Nanobody design against a bacterial SprT-like protein

The target is a bacterial SprT-like domain-containing protein, and its sequence here may cover just one domain. The site spans an N-terminal helix, neighboring strands and nearby loops. The binder is a nanobody (VHH). All complexes are modeled, and the binding outcomes are predictions rather than measurements.

Target sequence: MRTNQWLEEKFEIMLADNFADMDIKNPIFIKFGRKSKRRLGSIALREVRGEQDKMSIIVLNGYFRSEEVPEEVILVTIAHELVHYLHGFNSYHEQAHDFPHKGSVVNKELRRRGFSNQLQFQRQWLKINWKNIIVNNY

Starting nanobody: QVQLQESGGGLVQAGGSLRLSCAASGSSFSEKNVGWYRQAPGKQREFVAISRKYVDQVAGSVKGRFTISRDNAKNTVYLQMNSLEPEDTAVYYCNVLSPDDNYWGQGTQVTVSA

Predicted structure:
Amino acid sequence: MRTNQWLEEKFEIMLADNFADMDIKNPIFIKFGRKSKRRLGSIALREVRGEQDKMSIIVLNGYFRSEEVPEEVILVTIAHELVHYLHGFNSYHEQAHDFPHKGSVVNKELRRRGFSNQLQFQRQWLKINWKNIIVNNY
Amino acid sequence: QVQLQESGGGLVQAGGSLRLSCAASGSSFSEKNVGWYRQAPGKQREFVAISRKYVDQVAGSVKGRFTISRDNAKNTVYLQMNSLEPEDTAVYYCNVLSPDDNYWGQGTQVTVSA
């Protein structure tokens, strides 16, 4: 089973390698959450102890703890949530769009950042395999 | 409770160097993200650098000039600032971040003269 430590390491590498140009306008953290049949990831803006700035928390689907899920599926999900952060959804970035997913704005940004092949792989892999992940990891 | 103390700020000529320190009491830095942000007069606070558990980050505007490092034995994080420019003039704040904590220091002034 993958750990939050594994996830944190992948997140930190992605920030440095693929989002080096992105300003960190407020603190940001990542963790695994509950198992969900539909939602791969989310971002939320939270107050925490200390409370000068709100923290943006990226939560990944608990099914991704299974090593049967390819790492690439998880990595592109992290990148998706970082694009929401960049676009000002649940972050201190200025909101760039009225709605987070209208007009394929997230996928356009991911392709511009070089994630085209990974997006195609994720979509295809989930279509074929996601039901089996849910059944096998109940 | 975490208490943060920044030090090492001051007045320096353009092209010079400073080393900022952030020391913590009440909690260990070893499992926490520790970062530096700065705020110039009339501007929003902006990210400078962060020491994370696995990979550090430095803002693009200071990459190649600033580096961040950590000494867990001294419970201290350092920001080495080289090739300073007048645009680097700001109050520099240390920040400690964990899933449950978001603490800030009081800041240290850095002034870079032409």

Residues are numbered sequentially along each chain, not by an antibody scheme. At the start, the binder's CDR2 lies against the target helix around E12, while CDR3 reaches target P27, F29 and the R49 loop. In the binder's framework, F47 rests on target I24 and R45 forms a salt bridge with target D53. Each trial mutates the current lead, the best design so far.

Trial 1 is Q57→V + P99→A. Following these mutations, the complex is predicted to be less stable. In CDR2, Q57 lies against target L15 and I24, which the shorter valine only grazes. In CDR3, alanine keeps proline's contact with target F29. Reduced reach at 57 or a more flexible loop at 99 could be responsible. The starting design remains the current lead.

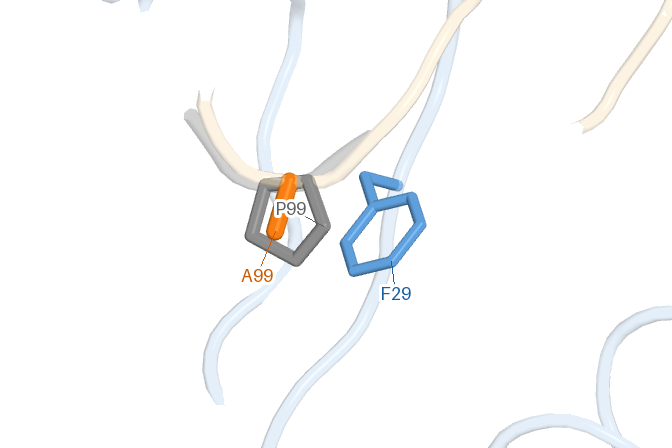
Binder P99→A beside target F29, with the old side chain gray, the new one orange and the target residue blue. Dashes in these pictures mark polar contacts in a single prediction; the text follows the consensus of the predictions, so the two can differ.

In trial 2, the binder bearing S98→L + P99→I is predicted to engage the target more tightly than the current lead does. Where P99 meets only target F29, isoleucine also reaches K31 and I57. Binder L98, like the serine before it, makes only glancing contact. Fuller nonpolar coverage of the strands by CDR3 is a plausible reason, though neither mutation is tested alone. Both are carried forward.

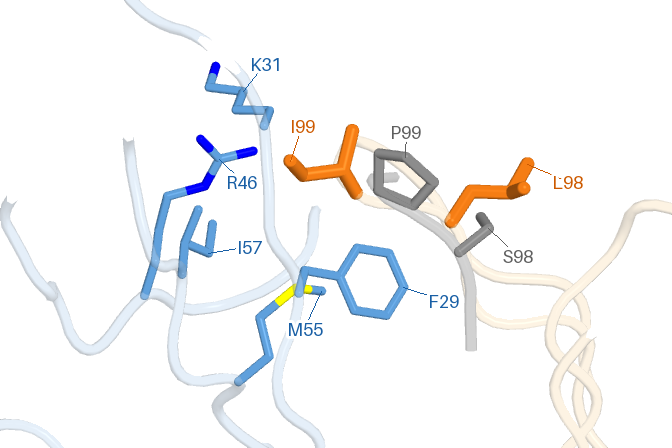
Binder S98→L + P99→I with target F29, K31, R46, M55 and I57.

Trial 3 is R52→F + L97→D. Versus the current lead, it is predicted to bind far worse. In CDR2, R52 touches target E12 and hydrogen bonds to the I28 backbone; phenylalanine cannot make that bond and settles against target I28, F29 and M55. In CDR3, aspartate trades leucine's contacts with target P27 and F29 for M55. The pose shifts, and binder Y54 leaves target E9 and E12. Both the lost bond and a charge on a nonpolar patch may be costly, and the pair is dropped.

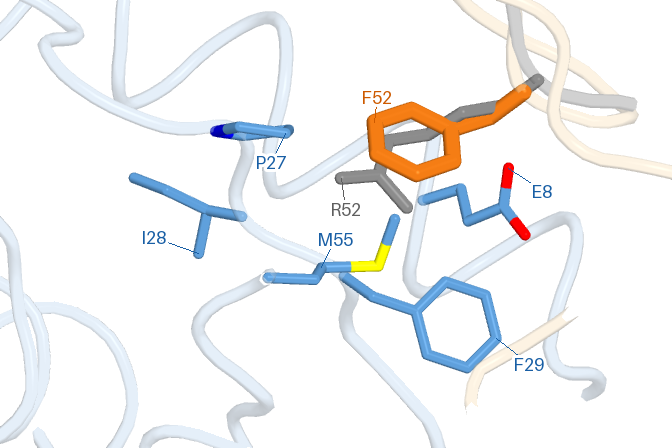
Binder R52→F with target E8, P27, I28, F29 and M55, the old binder overlaid on the new pose.

Trial 4 is Y54→R + N102→Q, after which the modeled complex is more stable. In CDR2, arginine keeps tyrosine's contacts with target E9 and E12, including the backbone hydrogen bond to E12, and adds a salt bridge to E9. In CDR3, N102 only brushes target V48 and E51, whereas the longer glutamine rests on M55. Matching the acidic helix with a positive charge and extending the reach of 102 may both help. This variant becomes the current lead.

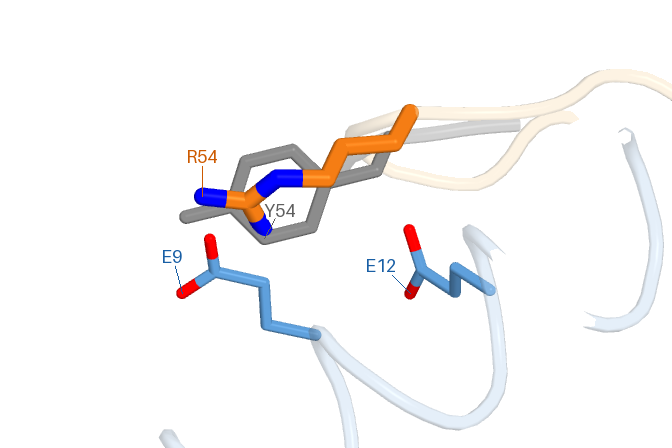
Binder Y54→R with target E9 and E12.

In trial 5, the binder carrying R52→Y + L97→I is expected to hold the target less tightly than the current lead does. Tyrosine preserves arginine's contacts with target E12, L15 and the I28 backbone and adds F11. Isoleucine keeps target P27 and M55 but loses F29, perhaps because it branches closer to the backbone than leucine. Binder R54 also switches its salt bridge from target E9 to E12, and binder V55 leaves target A16. The current lead stands.

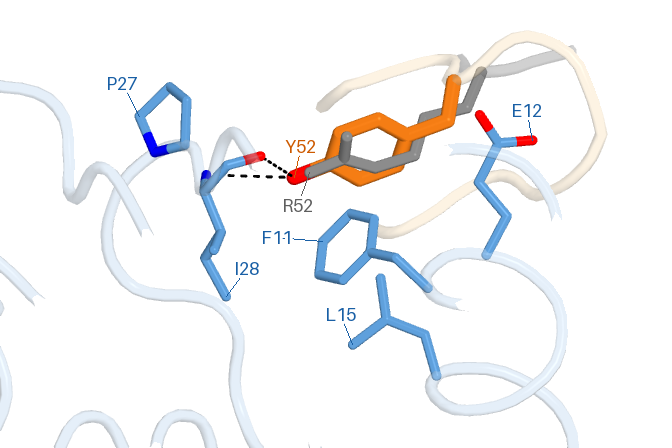
Binder R52→Y with target F11, E12, L15, P27 and I28.

Trial 6 is N33→F + R54→S + I99→F. Against the current lead, predicted binding is far worse. In CDR1, F33 firms up asparagine's faint contact with target F29. However, serine loses the salt bridge to target E9 and hardly reaches the helix, while F99 has no persistent contact where isoleucine met target F29, K31 and I57. Weakening two parts of the interface probably outweighs the gain, and none of the mutations is kept.

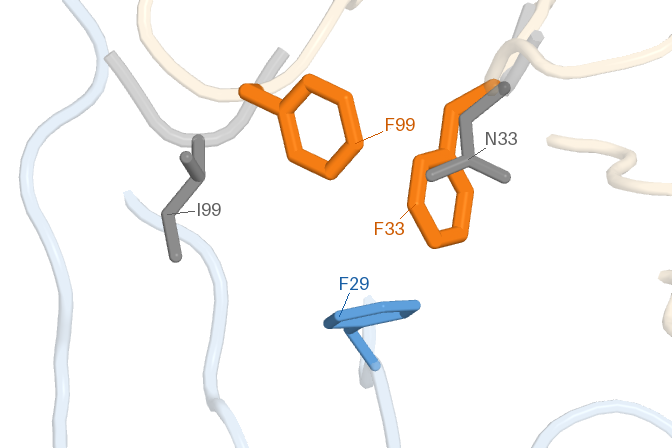
Binder N33→F + I99→F with target F29, the old binder overlaid on the new pose.

Trial 7 is N33→H + R54→Y + V55→R. With these mutations, the complex is computed to be much less stable. H33 gains a hydrogen bond to target E12, and R55 adds a salt bridge to target D17 while retaining valine's contacts with E12 and A16. Tyrosine gives up the salt bridge to target E9. In the framework, Y37 loses target P27 and D53, and R45 loses its bridge to target E51. The new polar contacts apparently fail to compensate, so the current lead is unchanged.

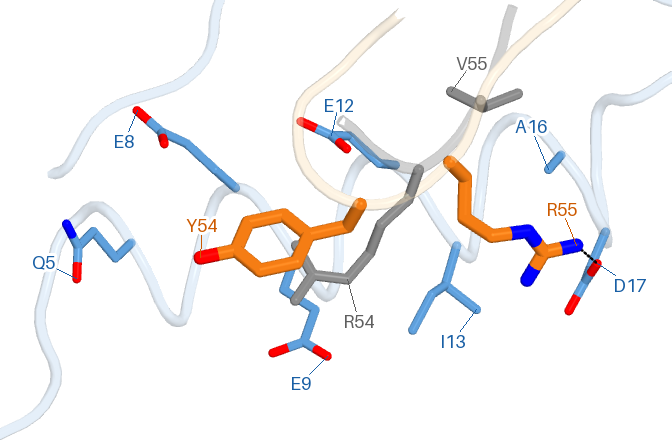
Binder R54→Y + V55→R with target Q5, E8, E9, E12, I13, A16 and D17.

In trial 8, the binder with L97→A + D101→N is predicted to engage far less tightly than the current lead. Leucine spans target P27, F29 and M55, but the small alanine reaches only F29. Further along CDR3, neutral asparagine still touches target R49 but lacks aspartate's salt bridge. Framework contacts with target K25, N26 and D53 also disappear. Either lost packing or lost charge could matter here, and both mutations are discarded.

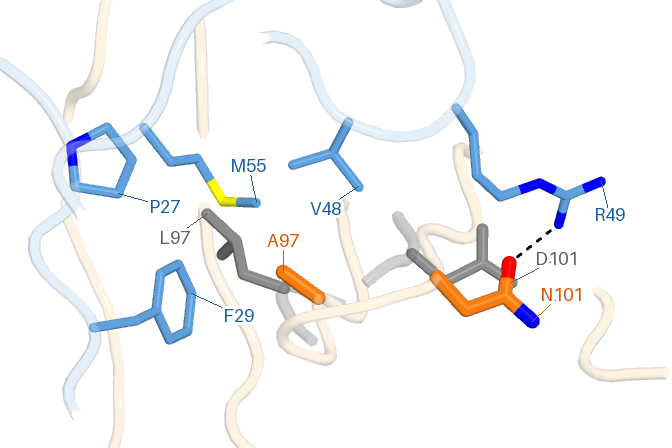
Binder L97→A + D101→N with target P27, F29, V48, R49 and M55.

Trial 9 is K53→P + Q57→L + Q102→E. Compared with the current lead, it is expected to bind much worse. In CDR2, proline only skims the helix, as lysine did, and leucine keeps glutamine's contact with target I24. Binder residue 102 moves from target M55 to V48, and its new negative charge may be unwelcome near target E51 and D53. The variant is set aside.

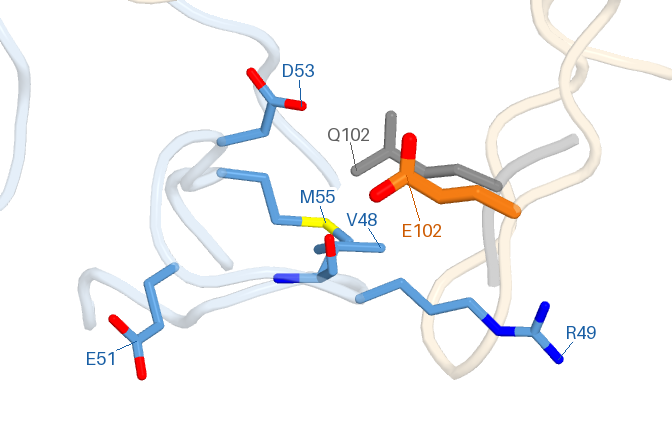
Binder Q102→E with target V48, R49, E51, D53 and M55.

Trial 10 is N33→Y + V55→Y. Following this pair, the modeled complex is less stable. Y33 turns asparagine's faint contacts into a hydrogen bond with target E12 and packing against F29. Y55 lies on target L15 and A16, where valine lay on E12 and A16. Binder L97 loses target M55, so the two rings may disturb the fit elsewhere, but the contacts offer no clear explanation. Neither is retained.

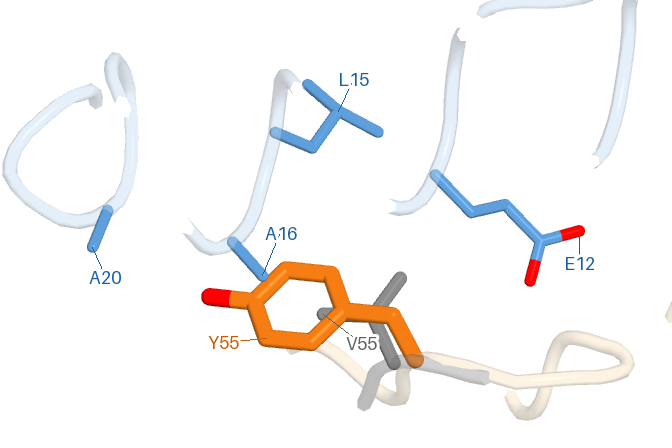
Binder V55→Y with target E12, L15, A16 and A20.

In trial 11, the binder bearing K53→V + D101→Y is predicted to engage about as tightly as the current lead. Valine, like lysine, scarcely meets the helix. Tyrosine stays against target R49 without the salt bridge. That bridge therefore looks dispensable, which points to L97→A as the likelier cause in trial 8. The current lead stays in place.

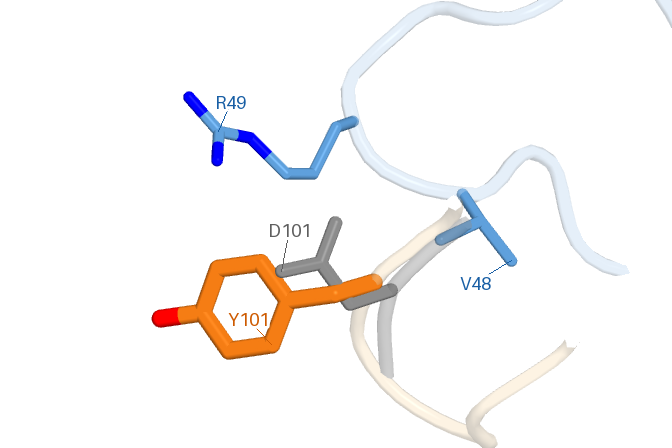
Binder D101→Y with target V48 and R49.

Trial 12 is R54→G + I99→V + D100→K. Versus the current lead, computed binding is far worse. The variant has no reliable placement on the target, so its contacts are unknown. Glycine removes the side chain that pairs with target E9, valine shortens the one lying on the strands, and lysine reverses a CDR3 charge that pairs with target R46. Any of these could contribute, and all are dropped.

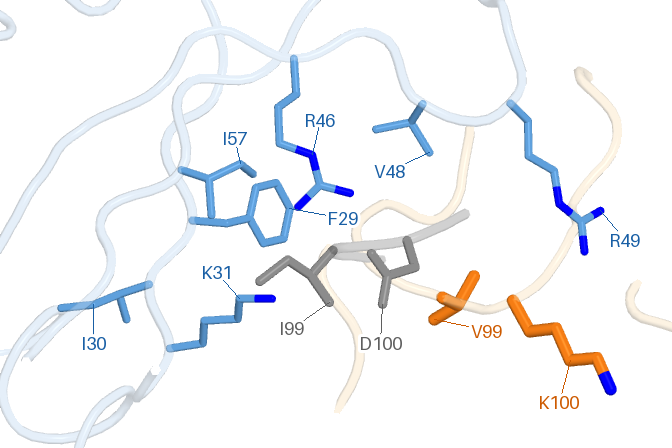
Binder I99→V + D100→K overlaid on the earlier design's pose, with target F29, I30, K31, R46, V48, R49 and I57.

Trial 13 is R52→Y + K53→P + Q57→L, after which the complex is predicted to be more stable. Tyrosine adds target F11 to arginine's contacts, and its hydroxyl can preserve the hydrogen bond to the I28 backbone, unlike phenylalanine in trial 3. Proline now sits against target E12, which lysine only grazed, and leucine stays on target I24. Binder R54 gains a salt bridge to target E12, and framework K63 bonds to the backbone of target D21. All three mutations are carried forward. They appeared in trials 5 and 9, so either L97→I and Q102→E were the liabilities there, or these three work best together.

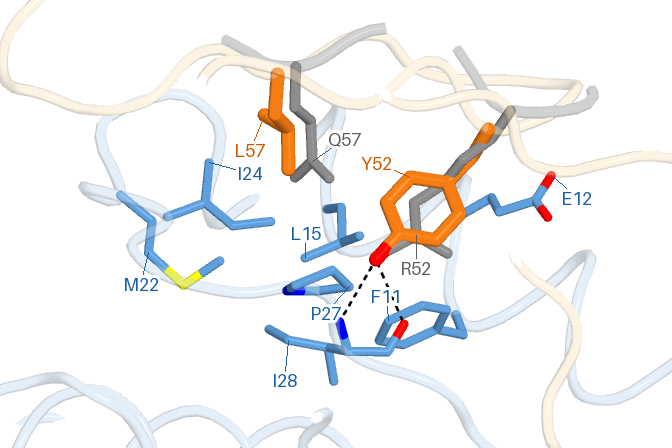
Binder R52→Y + Q57→L with target F11, E12, L15, M22, I24, P27 and I28.

In trial 14, the binder carrying P53→K + V55→M + Q102→N is expected to engage far less tightly than the current lead. No dependable pose emerges, so only the old contacts offer clues. Binder P53 and V55 sit against the target helix, and binder Q102 rests on target M55. A looser CDR2, a longer side chain at 55 or a shorter one at 102 might each spoil the fit. None is adopted.

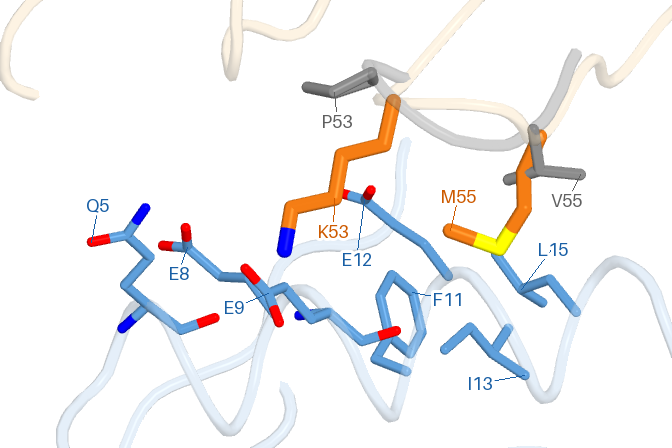
Binder P53→K + V55→M overlaid on the earlier design's pose, with target Q5, E8, E9, F11, E12, I13 and L15.

Trial 15 is V55→M + L57→F. Relative to the current lead, it is predicted to bind much worse. Methionine keeps target E12 and A16 but loses L15, which binder F57 now touches along with I24. Binder Y52 also loses target L15, while binder P53 and K63 let go of target E12 and D21, respectively. The larger side chains may crowd CDR2 out of its close fit, and the pair is rejected.

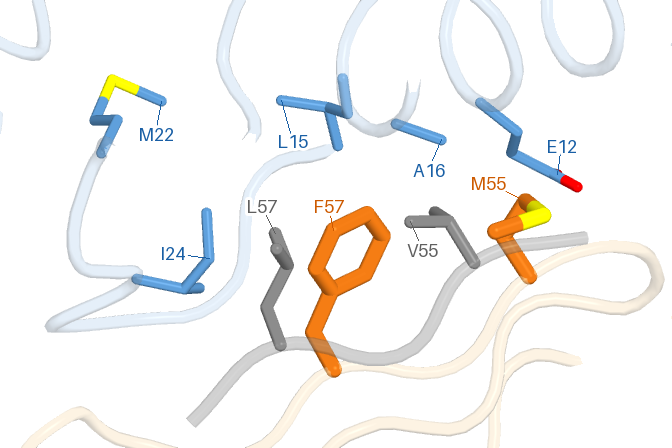
Binder V55→M + L57→F with target E12, L15, A16, M22 and I24.

The best design is that of trial 13, which differs from the start by R52→Y + K53→P + Y54→R + Q57→L + S98→L + P99→I + N102→Q. It is predicted to bind far better than the starting nanobody, and its interface is modeled with confidence.

Final nanobody: QVQLQESGGGLVQAGGSLRLSCAASGSSFSEKNVGWYRQAPGKQREFVAISYPRVDLVAGSVKGRFTISRDNAKNTVYLQMNSLEPEDTAVYYCNVLLIDDQYWGQGTQVTVSA

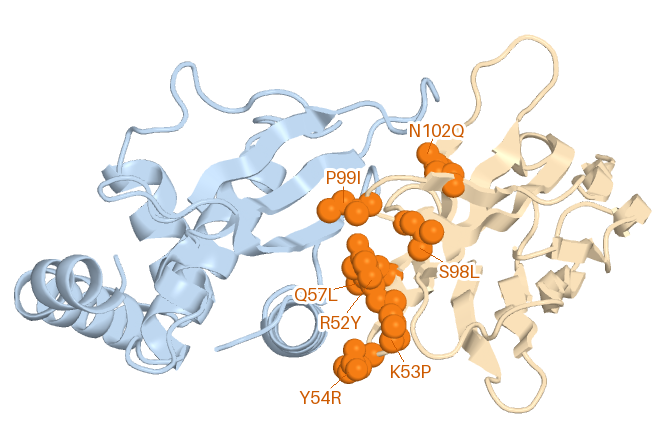
The whole final complex, with the target pale blue, the binder pale orange and side chains that differ from the start as orange spheres.

The predictions favor a binder that fits CDR2 closely against the target's acidic helix. That means a ring able to donate a hydrogen bond at 52, such as tyrosine, and a positive side chain at 54 for target E9 and E12, supported by binder P53, a compact V55 and an aliphatic L57. In CDR3, they favor leucine at 97 over target P27, F29 and M55, isoleucine at 99 over target F29, K31 and I57, and neutral glutamine at 102 against target M55. Binder L98 accompanies I99 with little contact of its own, and the charge at 101 appears optional. The framework completes the interface, with F47 along target I24 to P27 and R45 paired with target E51 and D53.

The predictions disfavor variants with larger residues at binder position 55, substitutes for leucine at 97, very small residues at 54, smaller or aromatic ones at 99, or a negative charge at 102. Extra contacts tend not to pay when they displace existing ones. Since every trial changes several residues at once, these preferences for single positions remain inferences.